Biochemist: The target is an acyl-CoA thioesterase from Myxococcia, possibly one domain of it: MSHSPAPSSSPVSGRVTYRGVVTQWHCDHVGHLNIAHYVSRFDEAHWAFFADLGLDAHWLRANRRGMAAVEQHLRYHREARAGDTVTIRSRLVELRSKVVVSTHEMVNDATGEVCASERITCALVDTDARKAVAFPQELLAGLHARLAQDALSP

The starting nanobody, numbered sequentially rather than by an antibody scheme, is: QVQLQESGGGLVQAGGSLRLSCAASGTIVSRYRMGWYRQAPGKQREWVAGIDTDGNTYYADFVKGRFTISRDNAKNTVFLQMNSLKPEDTAVYYCNRIDGDRNGKRGPWGKGTQVTVSS

Predicted structure:
Amino acid sequence: MSHSPAPSSSPVSGRVTYRGVVTQWHCDHVGHLNIAHYVSRFDEAHWAFFADLGLDAHWLRANRRGMAAVEQHLRYHREARAGDTVTIRSRLVELRSKVVVSTHEMVNDATGEVCASERITCALVDTDARKAVAFPQELLAGLHARLAQDALSP
Amino acid sequence: QVQLQESGGGLVQAGGSLRLSCAASGTIVSRYRMGWYRQAPGKQREWVAGIDTDGNTYYADFVKGRFTISRDNAKNTVFLQMNSLKPEDTAVYYCNRIDGDRNGKRGPWGKGTQVTVSS
Repeated sequence: MSHSPAPSSSPVSGRVTYRGVVTQWHCDHVGHLNIAHYVSRFDEAHWAFFADLGLDAHWLRANRRGMAAVEQHLRYHREARAGDTVTIRSRLVELRSKVVVSTHEMVNDATGEVCASERITCALVDTDARKAVAFPQELLAGLHARLAQDALSP
Repeated sequence: QVQLQESGGGLVQAGGSLRLSCAASGTIVSRYRMGWYRQAPGKQREWVAGIDTDGNTYYADFVKGRFTISRDNAKNTVFLQMNSLKPEDTAVYYCNRIDGDRNGKRGPWGKGTQVTVSS
């Protein structure tokens, strides 16, 4: 019996920014992923997301810039257990001159259910002046394209 | 209640021009990044052009200078001027805001306007 799922004909909004296994070392005494390790996986997803936008760590260091979280809202929907595999998809949902807002959803790969979700606001910062600065002109077309692509979901 | 009404499509020969309009109600087009999208049969909807709140414009690579997005704030209307049309531009064209809400949700799509380019 073969049942490989066909690719969806509907667009999927966002890009995969994390894929991994819940390890026992990251779980509490009942075998559920500890809250701190949901956050660490979202943090890994943030850096993959920044790289997708052209704001990778190498570029940031070379230009004396950083990405600073300004506001972060997390929701926990279901437990994840040791041995579960999870995937985070990230979407650009708002673009301001100095700020991007993104959403990140952690999904259990076996069940398709959302384990946790996040909305986070990040500013581009000049690390010398410690002030928010505008995204450089050369990134704006790509940022607009990503914003538009991520808006195609219903 | 946000409503978007696209118009100006039609049948045109290759190399020709069309001007699409998107009249909006229940929203103010100058408050948001606005965009044009298109969807050909059997294909995914794709972004074509955008205009931000400051009036800066951005285009998908396939546009190659042929299209111009603009906005008339007094009429609450967004336009897409399409020149040098090619058969591969045949699609239903939609407008929408590009910006999402706090949860990344977009407003509803309009019905679109059909553009057909024949050789």

Structural biologist: The structures and effects on binding are all computed rather than measured, so they may be mistaken.

Biochemist: What's I98L, in the binder's CDR3, likely to do to binding?

Structural biologist: Likely diminish it. I98 rests against the target's helical L147 and A148, and with leucine the nanobody can't be placed reliably. Both side chains are hydrophobic and equal in size, so shape may matter in this setting. The starting design stays.

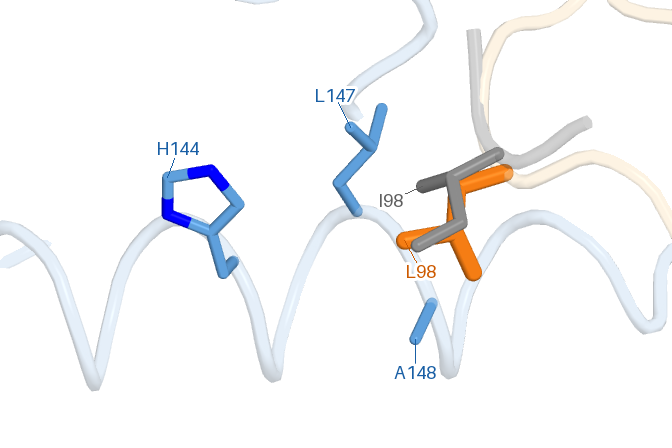
I98L beside target H144, L147 and A148, with the old side chain gray, the new one orange and target residues blue. Throughout, dashed lines are the polar contacts of just the one model drawn; some don't hold up in repeat predictions, and the text doesn't count them.

Biochemist: Can you tell me whether G100S with D101N improves or worsens binding?

Structural biologist: The pair is predicted to worsen it and is dropped. In CDR3, G100 only grazes target V93, and D101 has no steady partner. The variant has no dependable pose, so I can't explain the loss or blame either substitution.

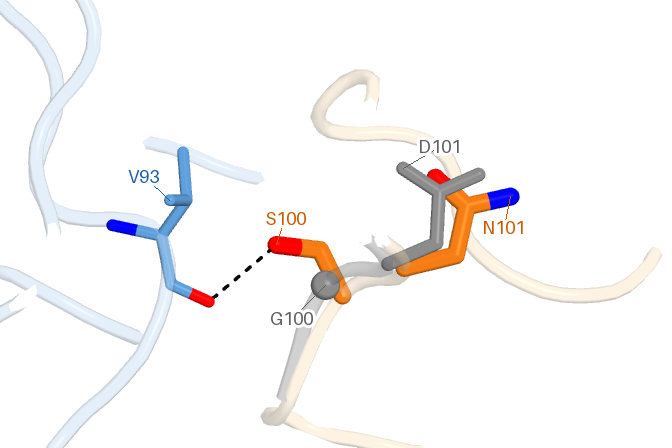
G100S and D101N, shown with target V93.

Biochemist: True or false: Y58V strengthens binding.

Structural biologist: False; predicted binding gets weaker, so tyrosine stays. This CDR2 ring lies across target L140, A141 and H144. The valine variant's placement is uncertain, but such a short side chain probably can't cover that stretch of helix.

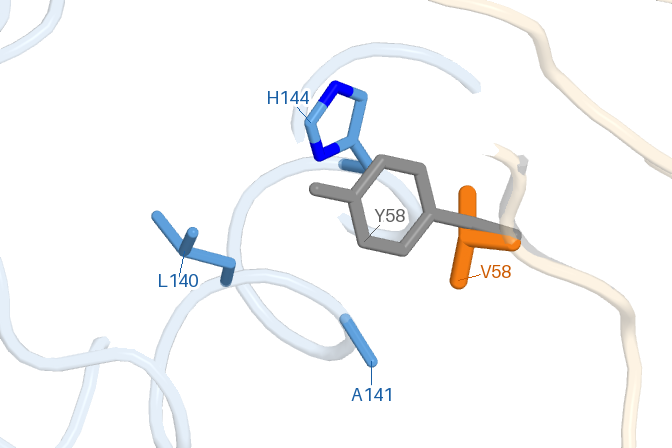
Y58V laid onto the earlier pose, with target L140, A141 and H144.

Biochemist: Should D52N be kept for affinity maturation?

Structural biologist: No; it's expected to undermine binding. D52, in CDR2, only brushes target H144. Asparagine removes the charge at much the same size, and no convincing complex emerges. So faint a contact doesn't explain the result.

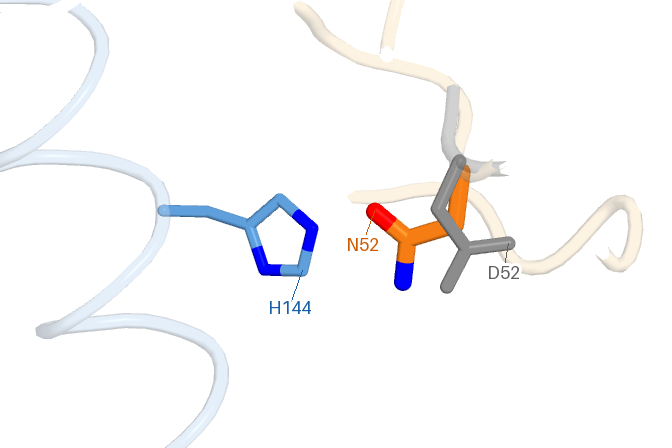
D52N laid onto the earlier pose, with target H144.

Biochemist: What's R33H likely to do?

Structural biologist: Likely enhance binding, and this becomes the best design so far. In CDR1, R33 lies against target L95 and H144, hydrogen-bonding to H144 and the L95 backbone. Histidine only lightly touches those two and target L147. Since the contacts thin out, they don't explain the gain; perhaps a long, charged side chain is costly beside these leucines.

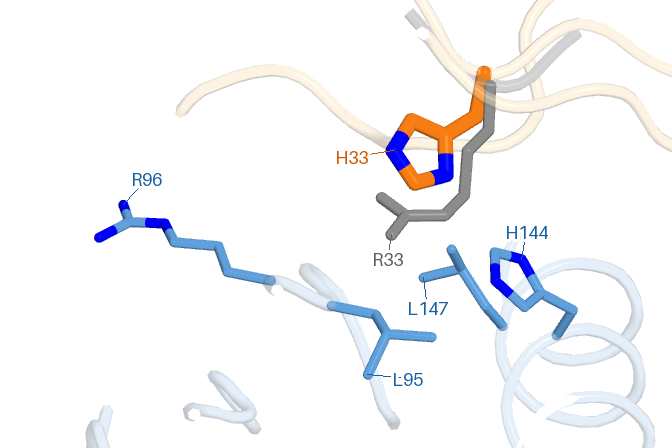
R33H with target L95, R96, H144 and L147.

Biochemist: Does G104S improve or worsen binding?

Structural biologist: Neither; the prediction looks neutral, and glycine stays. G104, in CDR3, skims target R91, whereas serine has no lasting contact. The pose shifts: binder D101 gains a salt bridge to target R119, while binder R102 loses its backbone hydrogen bond to that arginine and binder R106 leaves target A151. These changes may cancel out.

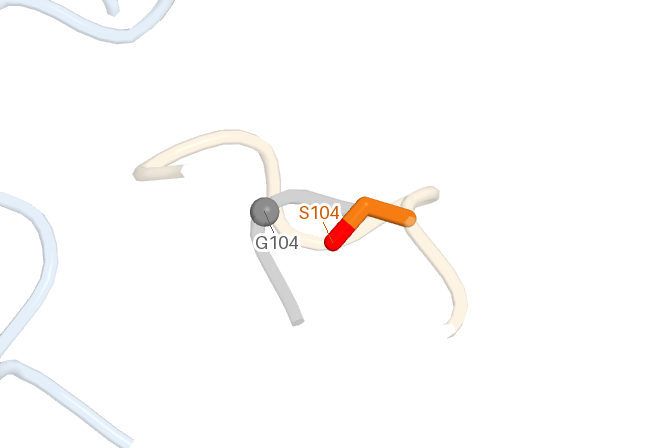
G104S, with the old binder laid onto the new pose and no target residue close enough to draw.

Biochemist: True or false: I98V with G104A strengthens binding.

Structural biologist: False; modelled binding weakens, and neither is kept. Valine shortens the side chain that meets target L147 and A148, and alanine may stiffen the loop near target R91. There's no trustworthy pose, and either could be responsible.

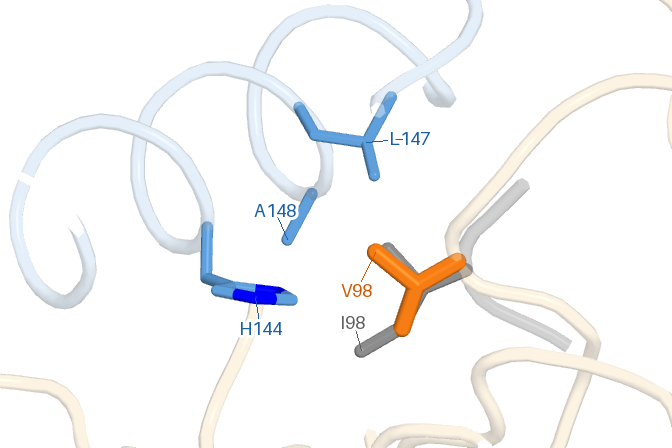
I98V with target H144, L147 and A148.

Biochemist: Should I98L with G100H be carried forward?

Structural biologist: Yes; together they boost predicted binding greatly, giving the best design so far. L98 keeps isoleucine's contacts with target L147 and A148 and adds H144 and A151. Where glycine hardly reached target V93, H100 packs against that strand residue, makes a backbone-to-backbone hydrogen bond with it, and also hydrogen-bonds to target R119. Binder D99 now meets target E94, though binder W47, Y58 and R102 lose contacts with target A145, L140 and R119, respectively.

I98L alone did worse in the first round, so its value may depend on H100 or H33. I can't divide the credit.

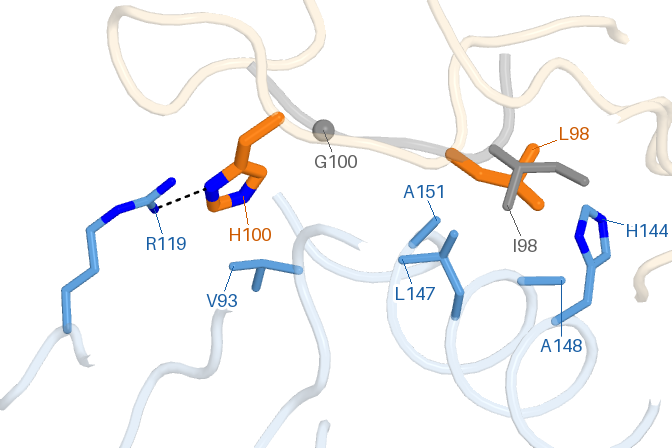
I98L and G100H with target V93, R119, H144, L147, A148 and A151.

Biochemist: What are L98R and G104D together likely to do?

Structural biologist: Likely diminish binding severely, so both are discarded. L98 sits on a largely nonpolar patch of the target helix, and G104 just reaches target R119. The variant can't be positioned with confidence. Burying arginine's charge is a plausible cause, but this round doesn't separate it from the aspartate.

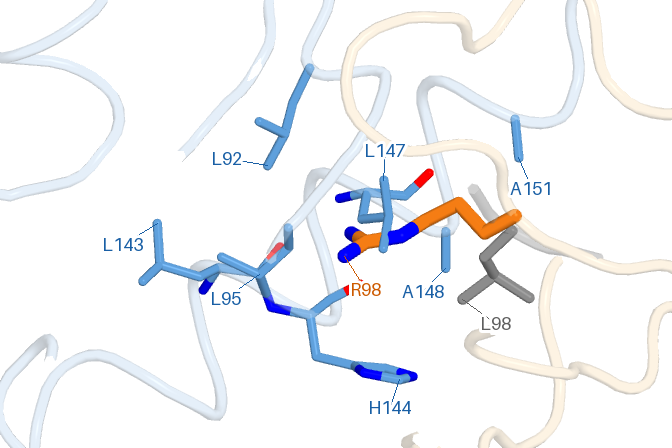
L98R laid onto the earlier pose, with target L92, L95, L143, H144, L147, A148 and A151.

Biochemist: Can you tell me whether G50V improves or worsens binding?

Structural biologist: It improves predicted binding and joins the best design so far. G50, in CDR2, grazes target H144, and valine lightly touches A148 too. Binder W47 regains target A145 and binder Y58 regains target L140, while packing is lost between binder H33 and target H144, and between binder D99 and target E94. Valine may act indirectly, by supporting the nearby aromatic rings.

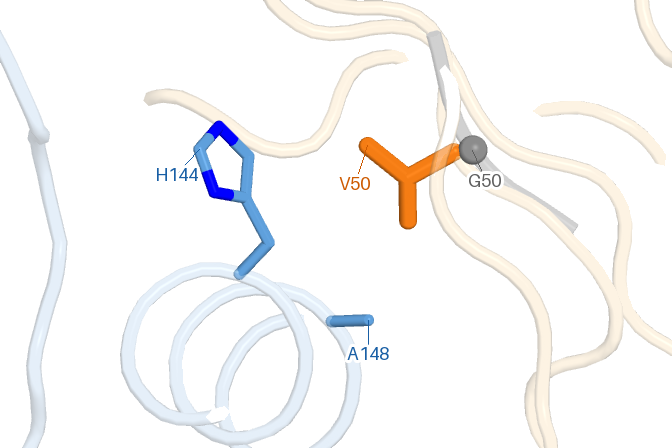
G50V with target H144 and A148.

Biochemist: True or false: D99R strengthens binding.

Structural biologist: False; computed binding gets much weaker, so aspartate stays. Here D99, in CDR3, makes only glancing contact with target V93, E94, L95 and L147. Arginine packs against E94 and forms a salt bridge with it, but also approaches the target's positive R96. Binder H33 rearranges its contacts, and binder L98 loses target A151. Repulsion and disturbed packing may outweigh the salt bridge.

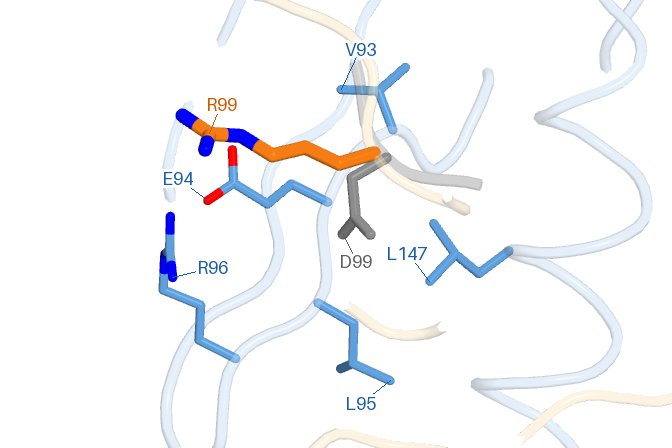
D99R with target V93, E94, L95, R96 and L147.

Biochemist: Should H100A go into the design?

Structural biologist: It's optional; predicted binding seems unaffected, and histidine is retained. Alanine gives up the packing against target V93 but preserves the backbone hydrogen bond. A close approach between two positive residues, binder R106 and target R91, also disappears. The backbone pairing may matter more than the ring.

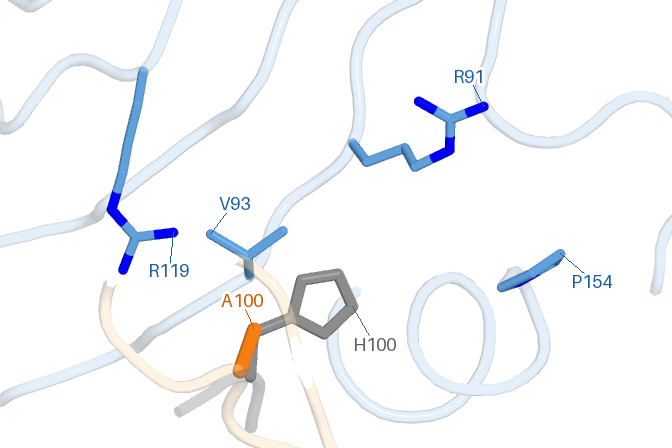
H100A with target R91, V93, R119 and P154.

Biochemist: What's L98F likely to do to binding?

Structural biologist: Likely diminish it sharply, so leucine remains. L98 fits against target L147, A148 and A151, whereas phenylalanine yields no reliable arrangement. Being hydrophobic apparently isn't enough, and the rigid ring may be too bulky.

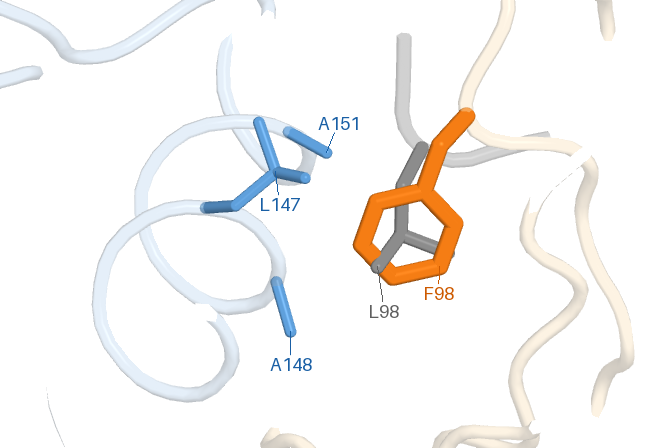
L98F with target L147, A148 and A151.

Biochemist: Does H33A improve or worsen binding?

Structural biologist: Neither; it's modelled as neutral, and histidine stays. By now H33 lies against target L95 and L147 and hydrogen-bonds to H144, while alanine only brushes L147. Its neighbours may compensate: binder D52 settles against target H144, and binder D99 meets target E94 and hydrogen-bonds to the L95 backbone.

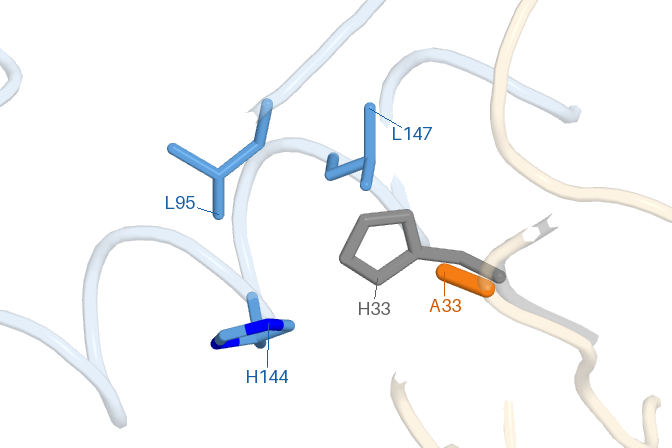
H33A with target L95, H144 and L147.

Biochemist: True or false: H33F strengthens binding.

Structural biologist: False; binding is predicted to be far weaker, and the substitution is dropped. Phenylalanine contacts target L95, H144 and L147 but can't make histidine's hydrogen bond to H144, which bonds to binder D52 instead. Alanine also lacks that bond and is tolerated, so I suspect the larger ring, though the contacts don't establish that.

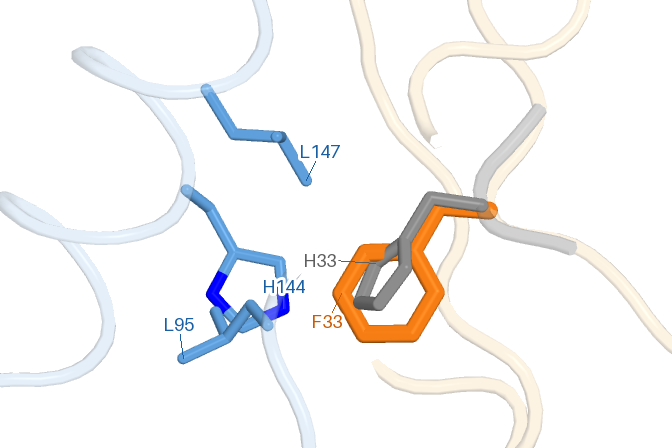
H33F with target L95, H144 and L147.

Biochemist: Should D52G be kept for affinity maturation?

Structural biologist: Yes; it's expected to boost binding and makes the best design so far. Aspartate's faint contact with target H144 goes, and glycine makes no steady one. Elsewhere, binder D99 gains packing against target E94 and a hydrogen bond to the L95 backbone. Asparagine did worse here, albeit in the starting design, so the benefit may come from space or flexibility more than from losing the charge.

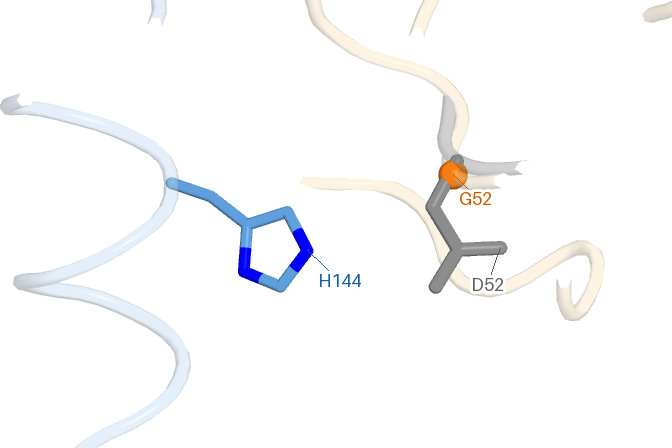
D52G with target H144.

Biochemist: What's I28T likely to do?

Structural biologist: Likely nothing, and isoleucine stays. Neither side chain at this CDR1 position holds a contact with the target, which may be why polarity makes little difference.

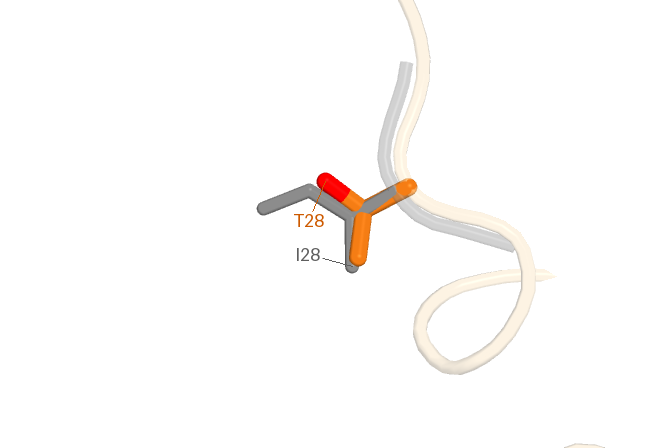
I28T, with no target residue close enough to draw.

Biochemist: Does T53S improve or worsen binding?

Structural biologist: Neither; predicted binding is about the same, and threonine stays. Serine removes a methyl group in CDR2, at a position where neither residue steadily engages the target.

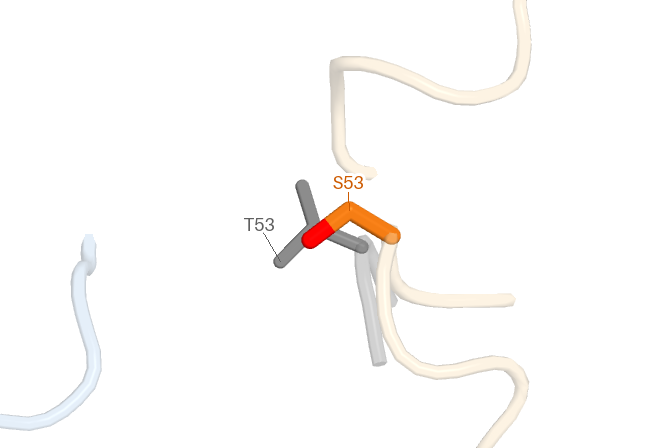
T53S, with no target residue near enough to show.

Biochemist: Which design comes out best overall?

Structural biologist: The one carrying R33H, G50V, D52G, I98L and G100H. It's predicted to bind far better than the start, with a confidently modelled interface. Its sequence is: QVQLQESGGGLVQAGGSLRLSCAASGTIVSRYHMGWYRQAPGKQREWVAVIGTDGNTYYADFVKGRFTISRDNAKNTVFLQMNSLKPEDTAVYYCNRLDHDRNGKRGPWGKGTQVTVSS

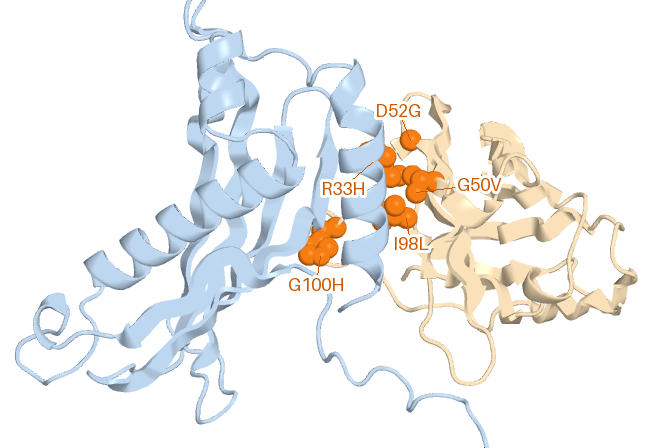
The whole final complex, with the target pale blue, the binder pale orange and side chains that differ from the start as orange spheres.

Biochemist: What does this target want from a binder?

Structural biologist: The predictions favor aromatic and aliphatic cover along the target's helical surface from L140 to L152. Binder Y58 covers target L140, A141 and H144, and binder L98 covers target L147, A148 and A151. The framework contributes too, though these positions go untested: W47 meets target A145 and A148, while Y37, R45 and W109 gather around target L152. Binder Y37 and R106 add hydrogen bonds to the target backbone.

Along the target strand from V93 to L95, they favor hydrogen bonds to the backbone, made by binder D99 and the main chain at 100, where histidine or alanine serves. In the binder, they also favor histidine or alanine at 33, valine at 50 and glycine at 52, while 28 and 53 tolerate the substitutions tried.

They argue against arginine or phenylalanine at 33, asparagine at 52, valine at 58, phenylalanine and probably arginine at 98, and arginine at 99, near target R96. Leucine at 98 is favored only in combination with other changes, so a substitution that fares poorly alone can deserve another look once its neighbours differ.